Engineer: The target is CRISPR system Cms protein Csm2, from Desulfovibrionaceae: MIRYYTDKGTIDPELVDGQALKVARQLVVRYNDRIDQRNSIKSSQLRKFYGDVKSLELTWSNQQKSDAAFLGILPQIKMLKAKVAYAKGRGVVTHYFAQWIGDNVDQISKPDDFKAFLLHFEAVVGFCYGEGLKD

The starting minibinder is: DDDDDDGLSPEELLKKARKIVKKAKKGGKKGFTAKAFAKVLKLFVKALKKKASKKILAELRKLDRIFLDHWLQQQ

Folding the sequences together gives this model.
Amino acid sequence: MIRYYTDKGTIDPELVDGQALKVARQLVVRYNDRIDQRNSIKSSQLRKFYGDVKSLELTWSNQQKSDAAFLGILPQIKMLKAKVAYAKGRGVVTHYFAQWIGDNVDQISKPDDFKAFLLHFEAVVGFCYGEGLKD
Amino acid sequence: DDDDDDGLSPEELLKKARKIVKKAKKGGKKGFTAKAFAKVLKLFVKALKKKASKKILAELRKLDRIFLDHWLQQQ
């Protein structure tokens, strides 16, 4: 389970470090020191889903990131579960990626949760390329 | 190496990240490499662990996002 906050309610630094690295190593799977392309997330799909999340952040930002505007985008945030389930059913994303998206989306109910998710996702992208993910 | 950065202040971490981005910009579109992105991300993580001010963390995140914006424009 991904932990967003420390006991004091601040962002857990591991969200962008150890937790993100662990996720990246499950997304960029290796077999005999080579990337197992069949069992790894495709760069294009990682980019698509991050782009969807970033587009929602932009929509919220265009409304001054108000709490009221957040409630307006929350249904679209929740729809990411349906989008990733469809991609999994088509075989274009891995089971782990779909589960990771779903688990994060399930934790999002307030603005800080979405901010934490976006930060975590960005770290995961960085670590995926650190693990050798290629275009 | 990354461990050499453990002794840097949050301000020094930010300065180092700015140098990496400046160098990446000089390389044009090809200058925004996965290696440079990983280095800037690690500097942000160290600053977060050192409890850097919100202002410094925001500046570091802007630098990370330059790499992400470039990455999003790829096909």

Analyst: Every structure and binding outcome here is computed rather than measured.

Engineer: Suppose V45A were introduced into the binder. What would happen to its binding?

Analyst: Probably little change at all. V45, on the binder's third helix, rests against target V16 and D17, and alanine keeps only D17. Binder L41 also loses touch with target F127. These contacts seem dispensable here, and the starting design remains the parent.

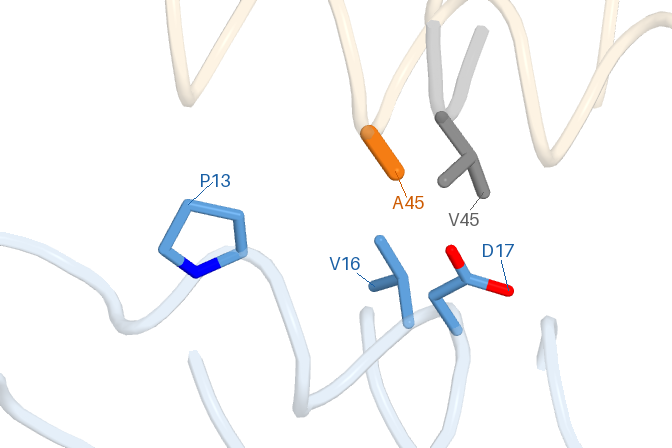
V45A near target P13, V16 and D17, with the old side chain gray, the new one orange and target residues blue. Dashes in these pictures mark polar contacts in a single prediction; the text follows the consensus of the predictions, so the two can differ.

Engineer: Summarise the binding consequence of the R61H candidate.

Analyst: Enhanced binding is predicted. On the binder's fourth helix, R61 lies against target L119 and forms a salt bridge with E122. Histidine keeps L119 and hydrogen-bonds to E122 instead, while binder L41 loses target F127. A shorter, less flexible polar side chain may fit this spot better. This candidate becomes the parent.

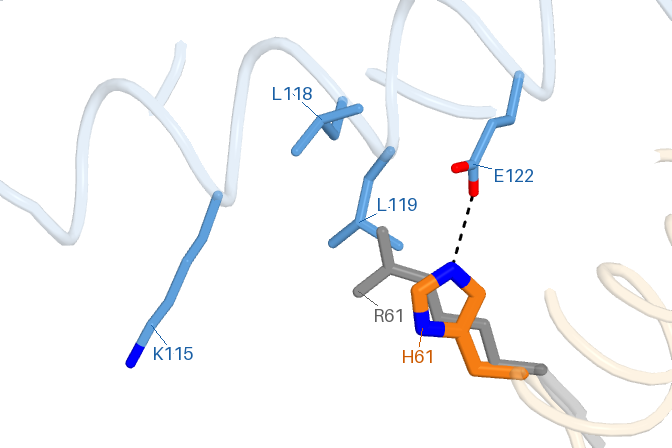
R61H beside target K115, L118, L119 and E122.

Engineer: Is binding lower or higher after Q74A?

Analyst: Much lower, by prediction. In the parent, Q74 sits in the binder's tail and hydrogen-bonds to target R47. Alanine cannot make that side-chain bond, and the candidate has no reliable placement on the target. The bond may help secure the tail, though it is a small loss for so large an effect.

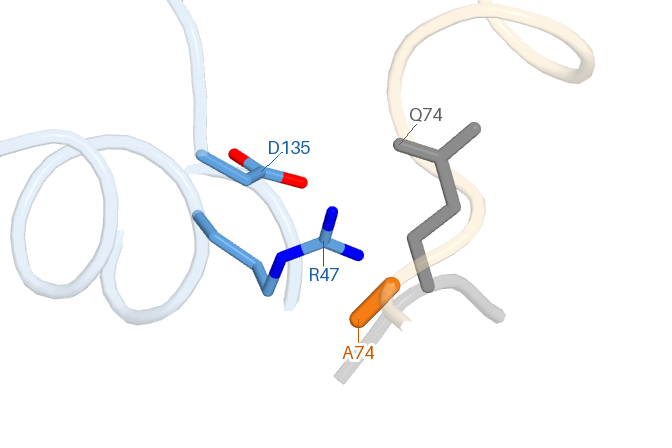
Q74A near target R47 and D135.

Engineer: Comment on whether L41A favours or disfavours binding.

Analyst: It strongly disfavours predicted binding. L41, on the third helix, meets target A123, whereas alanine makes no lasting contact. The binder shifts, and its K49 loses a salt bridge to target E14. Leucine's nonpolar bulk probably helps seat the helix.

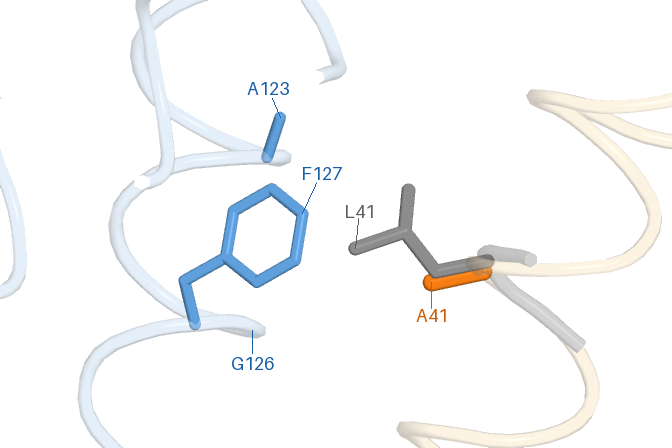
L41A with target A123, G126 and F127.

Engineer: What would happen with A34F?

Analyst: Binding would probably weaken sharply. A34, also on the third helix, sits against target Y129. With phenylalanine there, no dependable bound arrangement emerges. I infer that the helix comes too close to the target to leave room for a ring.

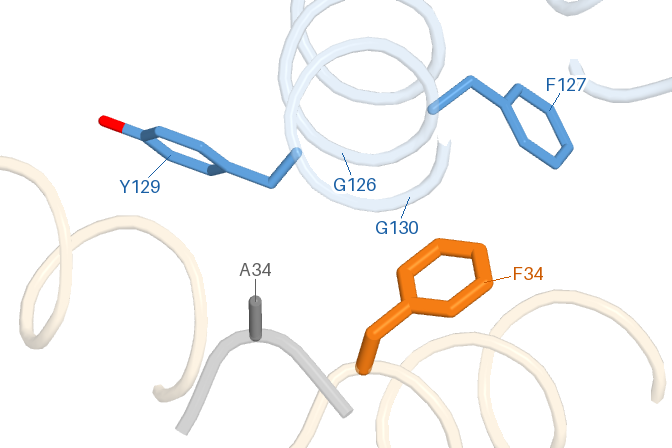
A34F among target G126, F127, Y129 and G130.

Engineer: Sum up the effect of A38V on binding.

Analyst: Stronger binding is expected. A38, a turn further along that helix, has no consistent partner, while valine just grazes target G126 and G130. Binder L41 regains target F127, and binder R65 settles against target E122. Glycines leave room at a helix surface, so a little extra bulk may snug up the fit. The parent now carries R61H and A38V.

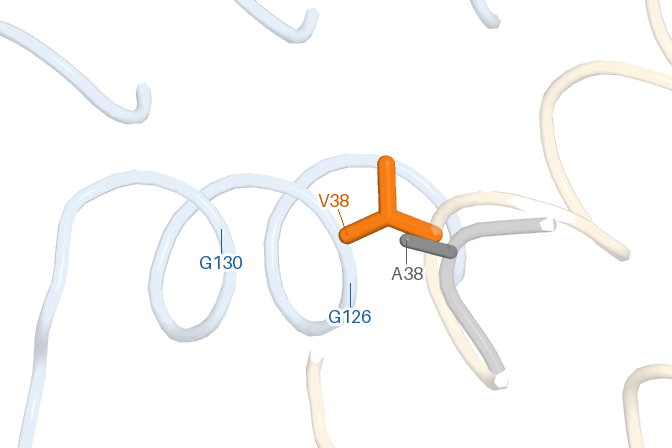
A38V facing target G126 and G130.

Engineer: Does F44I leave binding lower or higher?

Analyst: Far lower, in the prediction. F44, on the third helix, covers the greasy target pair V16 and L119, and the isoleucine candidate finds no convincing placement. Isoleucine is hydrophobic too, but it probably lacks the ring's reach and breadth.

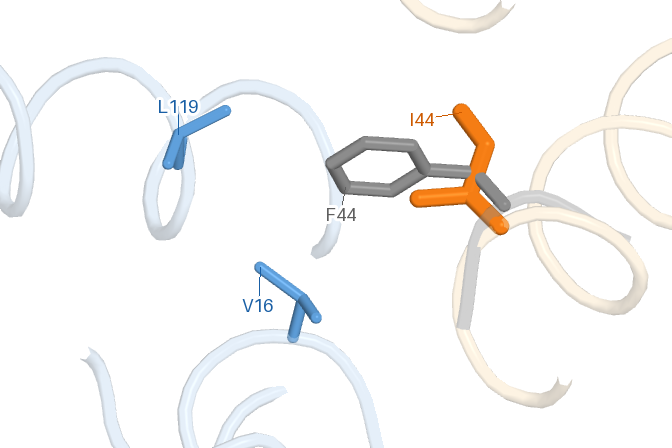
F44I laid onto the parent's pose, beside target V16 and L119.

Engineer: Does L41M favour or disfavour binding?

Analyst: It disfavours modelled binding. Methionine keeps the binder leucine's contacts with target A123 and F127 and adds G126, so the contacts alone don't explain the decline. Leucine's branched, less flexible shape may simply suit the site better.

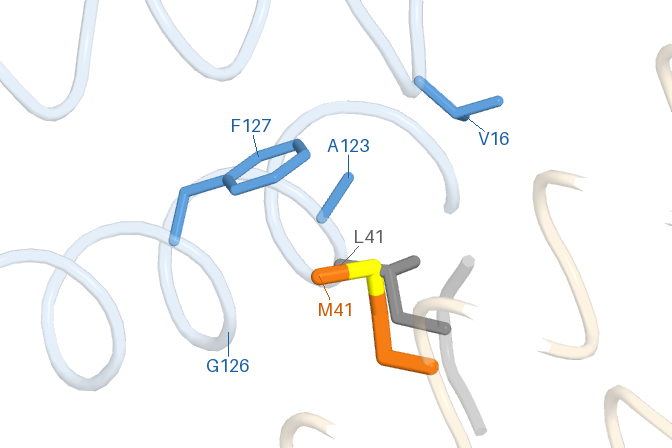
L41M near target V16, A123, G126 and F127.

Engineer: Suppose the binder carried A58E. What then?

Analyst: Binding would likely stay about the same. Position 58 is on the fourth helix, and neither alanine nor glutamate holds a contact with the target. The new charge apparently has nothing to pair with or repel across the interface, and the parent stays as it is.

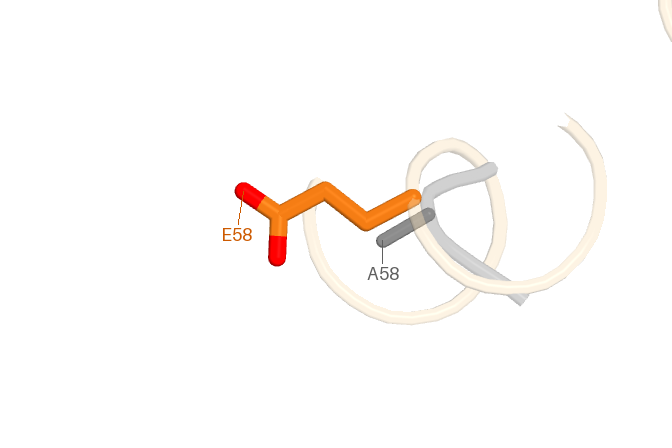
A58E, with no target residue near enough to be drawn.

Engineer: Summarise the consequence of L41A now that the parent has V38.

Analyst: Greatly reduced binding is predicted again. Alanine gives up target A123 and F127. Binder V38 picks up target Y129 and binder K49 presses closer to D17, but K49 slips off target P13 and binder R65 off target K54. The nearby valine evidently cannot stand in for leucine.

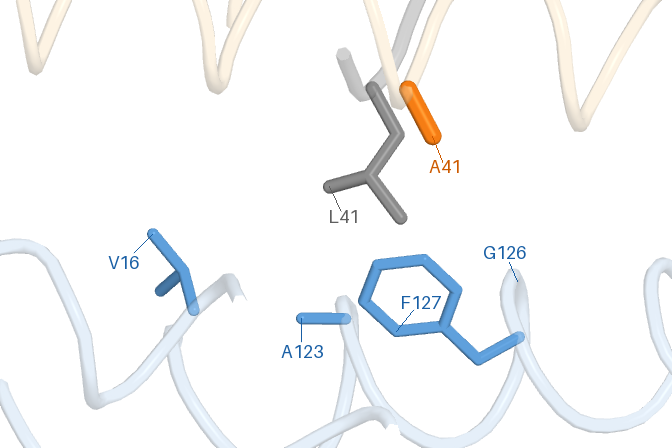
L41A in the V38 background, with target V16, A123, G126 and F127.

Engineer: Is binding lower or higher after R65K?

Analyst: Lower, as modelled. R65, on the fourth helix, forms salt bridges with target E57 and E122 and lies against K54 despite their like charges. Lysine loses the bridges but remains near K54. Binder H61 gains contact with E122, while binder K51 approaches another positive residue, target K8. Arginine's longer reach and broad charged tip probably let it span the glutamates.

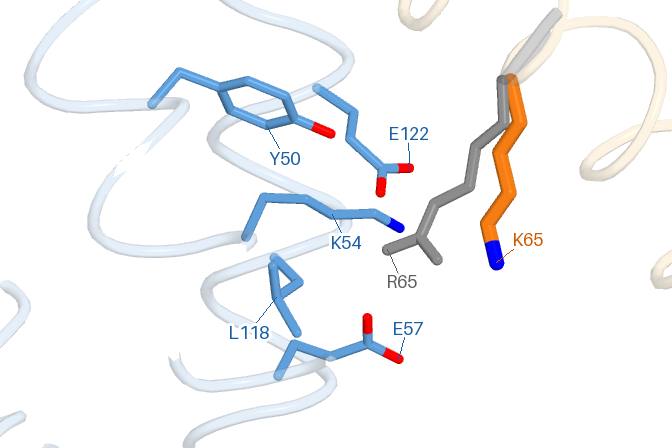
R65K with target Y50, K54, E57, L118 and E122.

Engineer: Comment on whether F44M helps or hinders binding.

Analyst: It is expected to hinder it. The binder's phenylalanine reaches target V16 and L119, whereas methionine only brushes L119. The setback is smaller than with isoleucine, perhaps because methionine is longer, but neither supplies the broad aromatic face this patch seems to prefer.

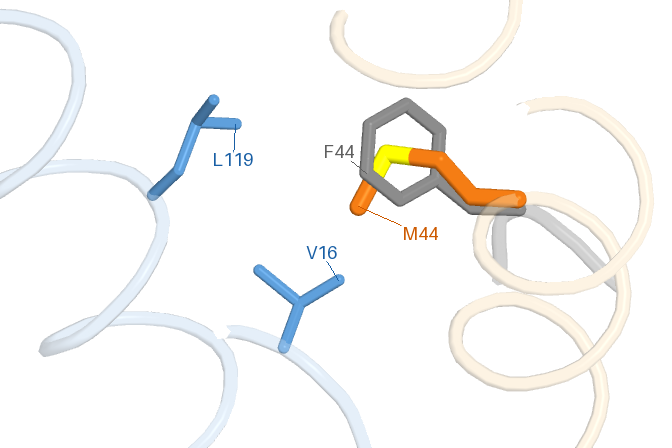
F44M next to target V16 and L119.

Engineer: What would W71E do to binding?

Analyst: It would probably weaken it severely. W71, on the fourth helix, nestles among target L46, R47, Y50, V125 and Y129, with a backbone hydrogen bond to R47 and a further hydrogen bond to Y129. The glutamate candidate has no trustworthy bound position. Even with R47 nearby, an acid seems a poor substitute for a large ring in this mostly nonpolar site.

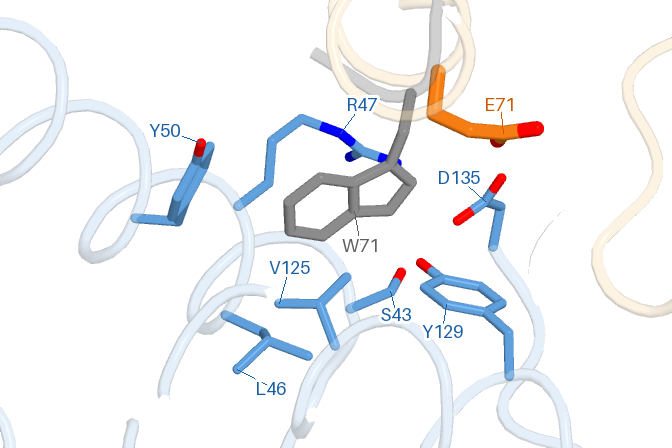
W71E laid onto the parent's pose, among target L46, R47, Y50, V125 and Y129.

Engineer: Summarise what K49E means for binding.

Analyst: Sharply reduced binding is predicted. K49, on the third helix, leans on target P13 and forms salt bridges with E14 and D17. After the swap, the complex cannot be modelled with confidence. Reversing the charge presumably turns attraction to that acidic patch into repulsion.

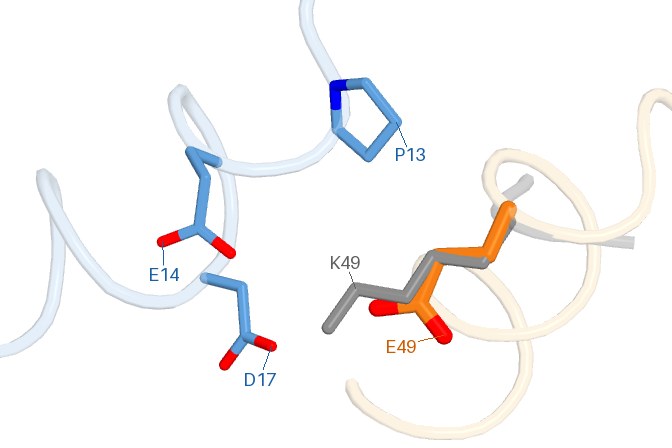
K49E opposite target P13, E14 and D17.

Engineer: Is binding higher or lower with H61Y?

Analyst: The prediction is much lower. Like histidine, tyrosine touches target L119 and hydrogen-bonds to E122, and it also lies against that glutamate. Further along the helix, however, binder L68 loses target Y50. The larger ring may nudge the helix outward, though the contacts explain little of so large a drop.

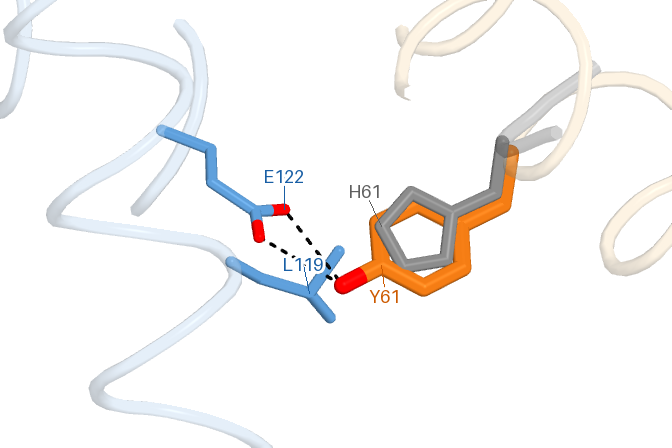
H61Y beside target L119 and E122.

Engineer: Does W71N favour or disfavour binding?

Analyst: It heavily disfavours computed binding, leaving no credible docked arrangement. Asparagine can hydrogen-bond but cannot fill tryptophan's place among target L46, R47, Y50, V125 and Y129. Since a neutral residue fares badly too, the missing ring probably matters more than glutamate's charge.

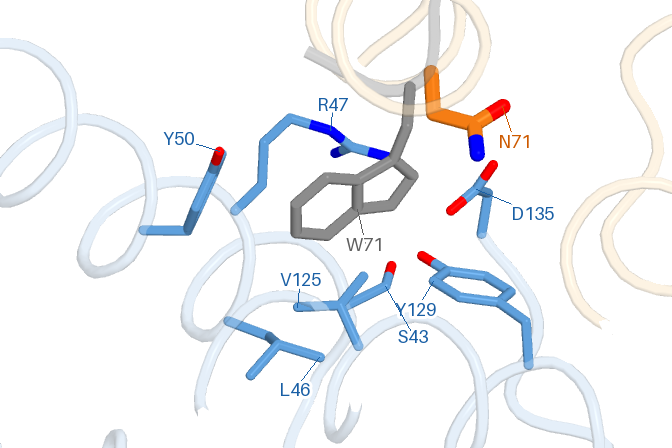
W71N laid onto the parent's pose, among target L46, R47, Y50, V125 and Y129.

Engineer: Suppose L68F were introduced. How would binding respond?

Analyst: It would likely fall a long way. L68, on the fourth helix, fits against target Y50, E122 and V125. With phenylalanine the binder docks differently, and this residue meets target K81, V84, A98 and G102 instead. The ring is probably too bulky for the original site.

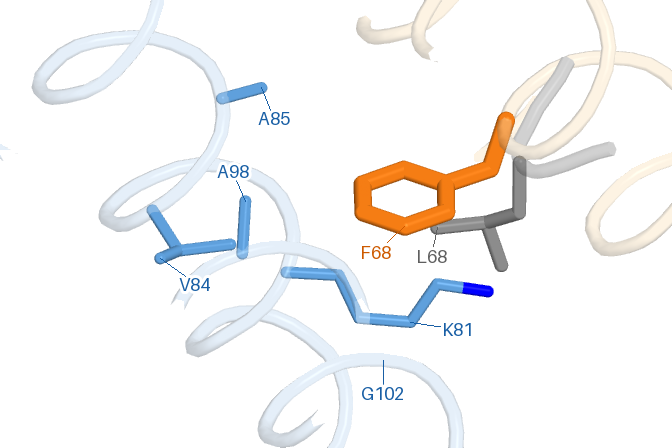
L68F, with the two binders superimposed, near target K81, V84, A85, A98 and G102.

Engineer: Sum up the F37H candidate.

Analyst: Essentially unaltered binding is predicted. F37, on the third helix, touches target V125 and G126. Histidine keeps only G126, and binder L68 loses target Y50. This position seems to tolerate a smaller, more polar ring, but with no gain the parent keeps F37.

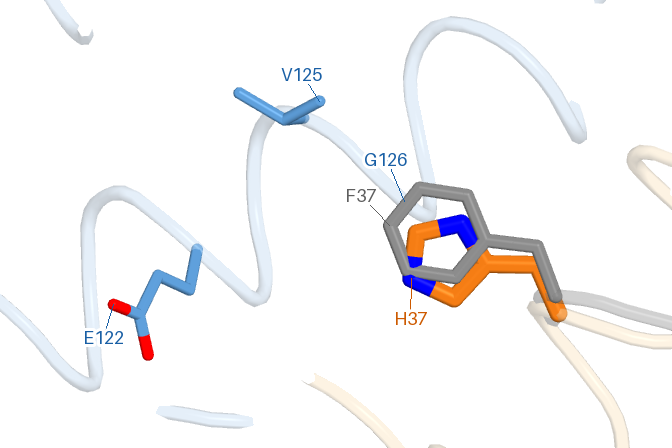
F37H near target E122, V125 and G126.

Engineer: With H61 and V38 in the parent, is binding lower or higher after V45A?

Analyst: Higher, according to the prediction. As before, alanine keeps target D17 and gives up V16, and binder L41 loses target F127. This time binder V38 takes up F127, and binder L48 reaches target I11. The smaller side chain may let the helix settle in a way that pays off only in this background, since the same swap is neutral in the starting design. This candidate becomes the parent.

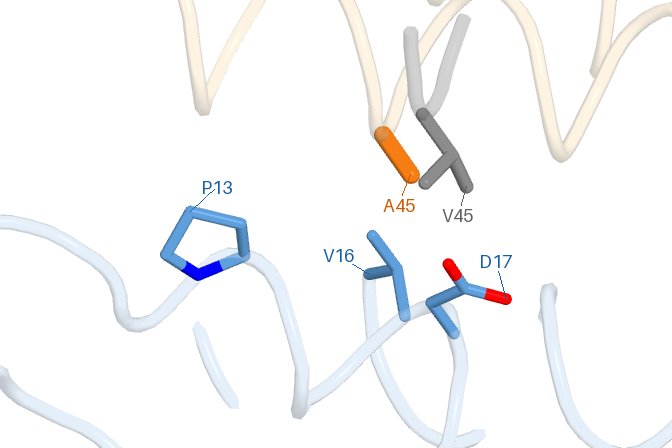
V45A in the H61 and V38 background, near target P13, V16 and D17.

Engineer: Which design is best overall?

Analyst: The one combining R61H, A38V and V45A. Its interface is confidently modelled, and it is predicted to bind far better than the starting design. Its sequence is: DDDDDDGLSPEELLKKARKIVKKAKKGGKKGFTAKAFVKVLKLFAKALKKKASKKILAELHKLDRIFLDHWLQQQ

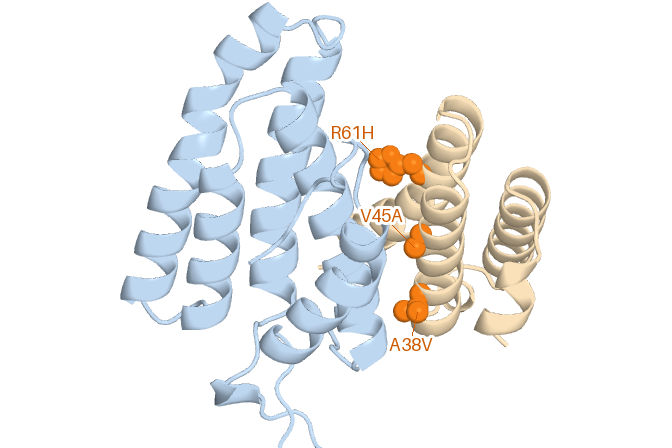
The whole final complex, with the target pale blue, the binder pale orange and the side chains that differ from the start as orange spheres.

Engineer: What does this target want from a binder?

Analyst: The predictions favour two helices with closely fitted nonpolar side chains, flanked by matching charges. The binder's third helix needs leucine at 41 against target A123 and G126, phenylalanine at 44 over V16 and L119, and a positive K49 facing E14 and D17. Modest sizes suit the rest of that face: alanine at 34, valine at 38 and, in this combination, alanine at 45.

On the fourth helix, they favour tryptophan at 71 in the site lined by target L46, R47, Y50, V125 and Y129, with leucine at 68 beside it. Histidine at 61 hydrogen-bonds to target E122, and arginine at 65 bridges E57 and E122. Glutamine at 74 is worth keeping, although its bond to target R47 does not show in the final model. Binder positions 37 and 58 tolerate the swaps tried.

They argue against large rings at binder positions 34, 61 and 68, against smaller or more flexible replacements at 41 and 44, and against small polar residues at 71. An acid at 49 is also disfavoured, as is lysine at 65, where keeping the charge alone does not preserve predicted binding.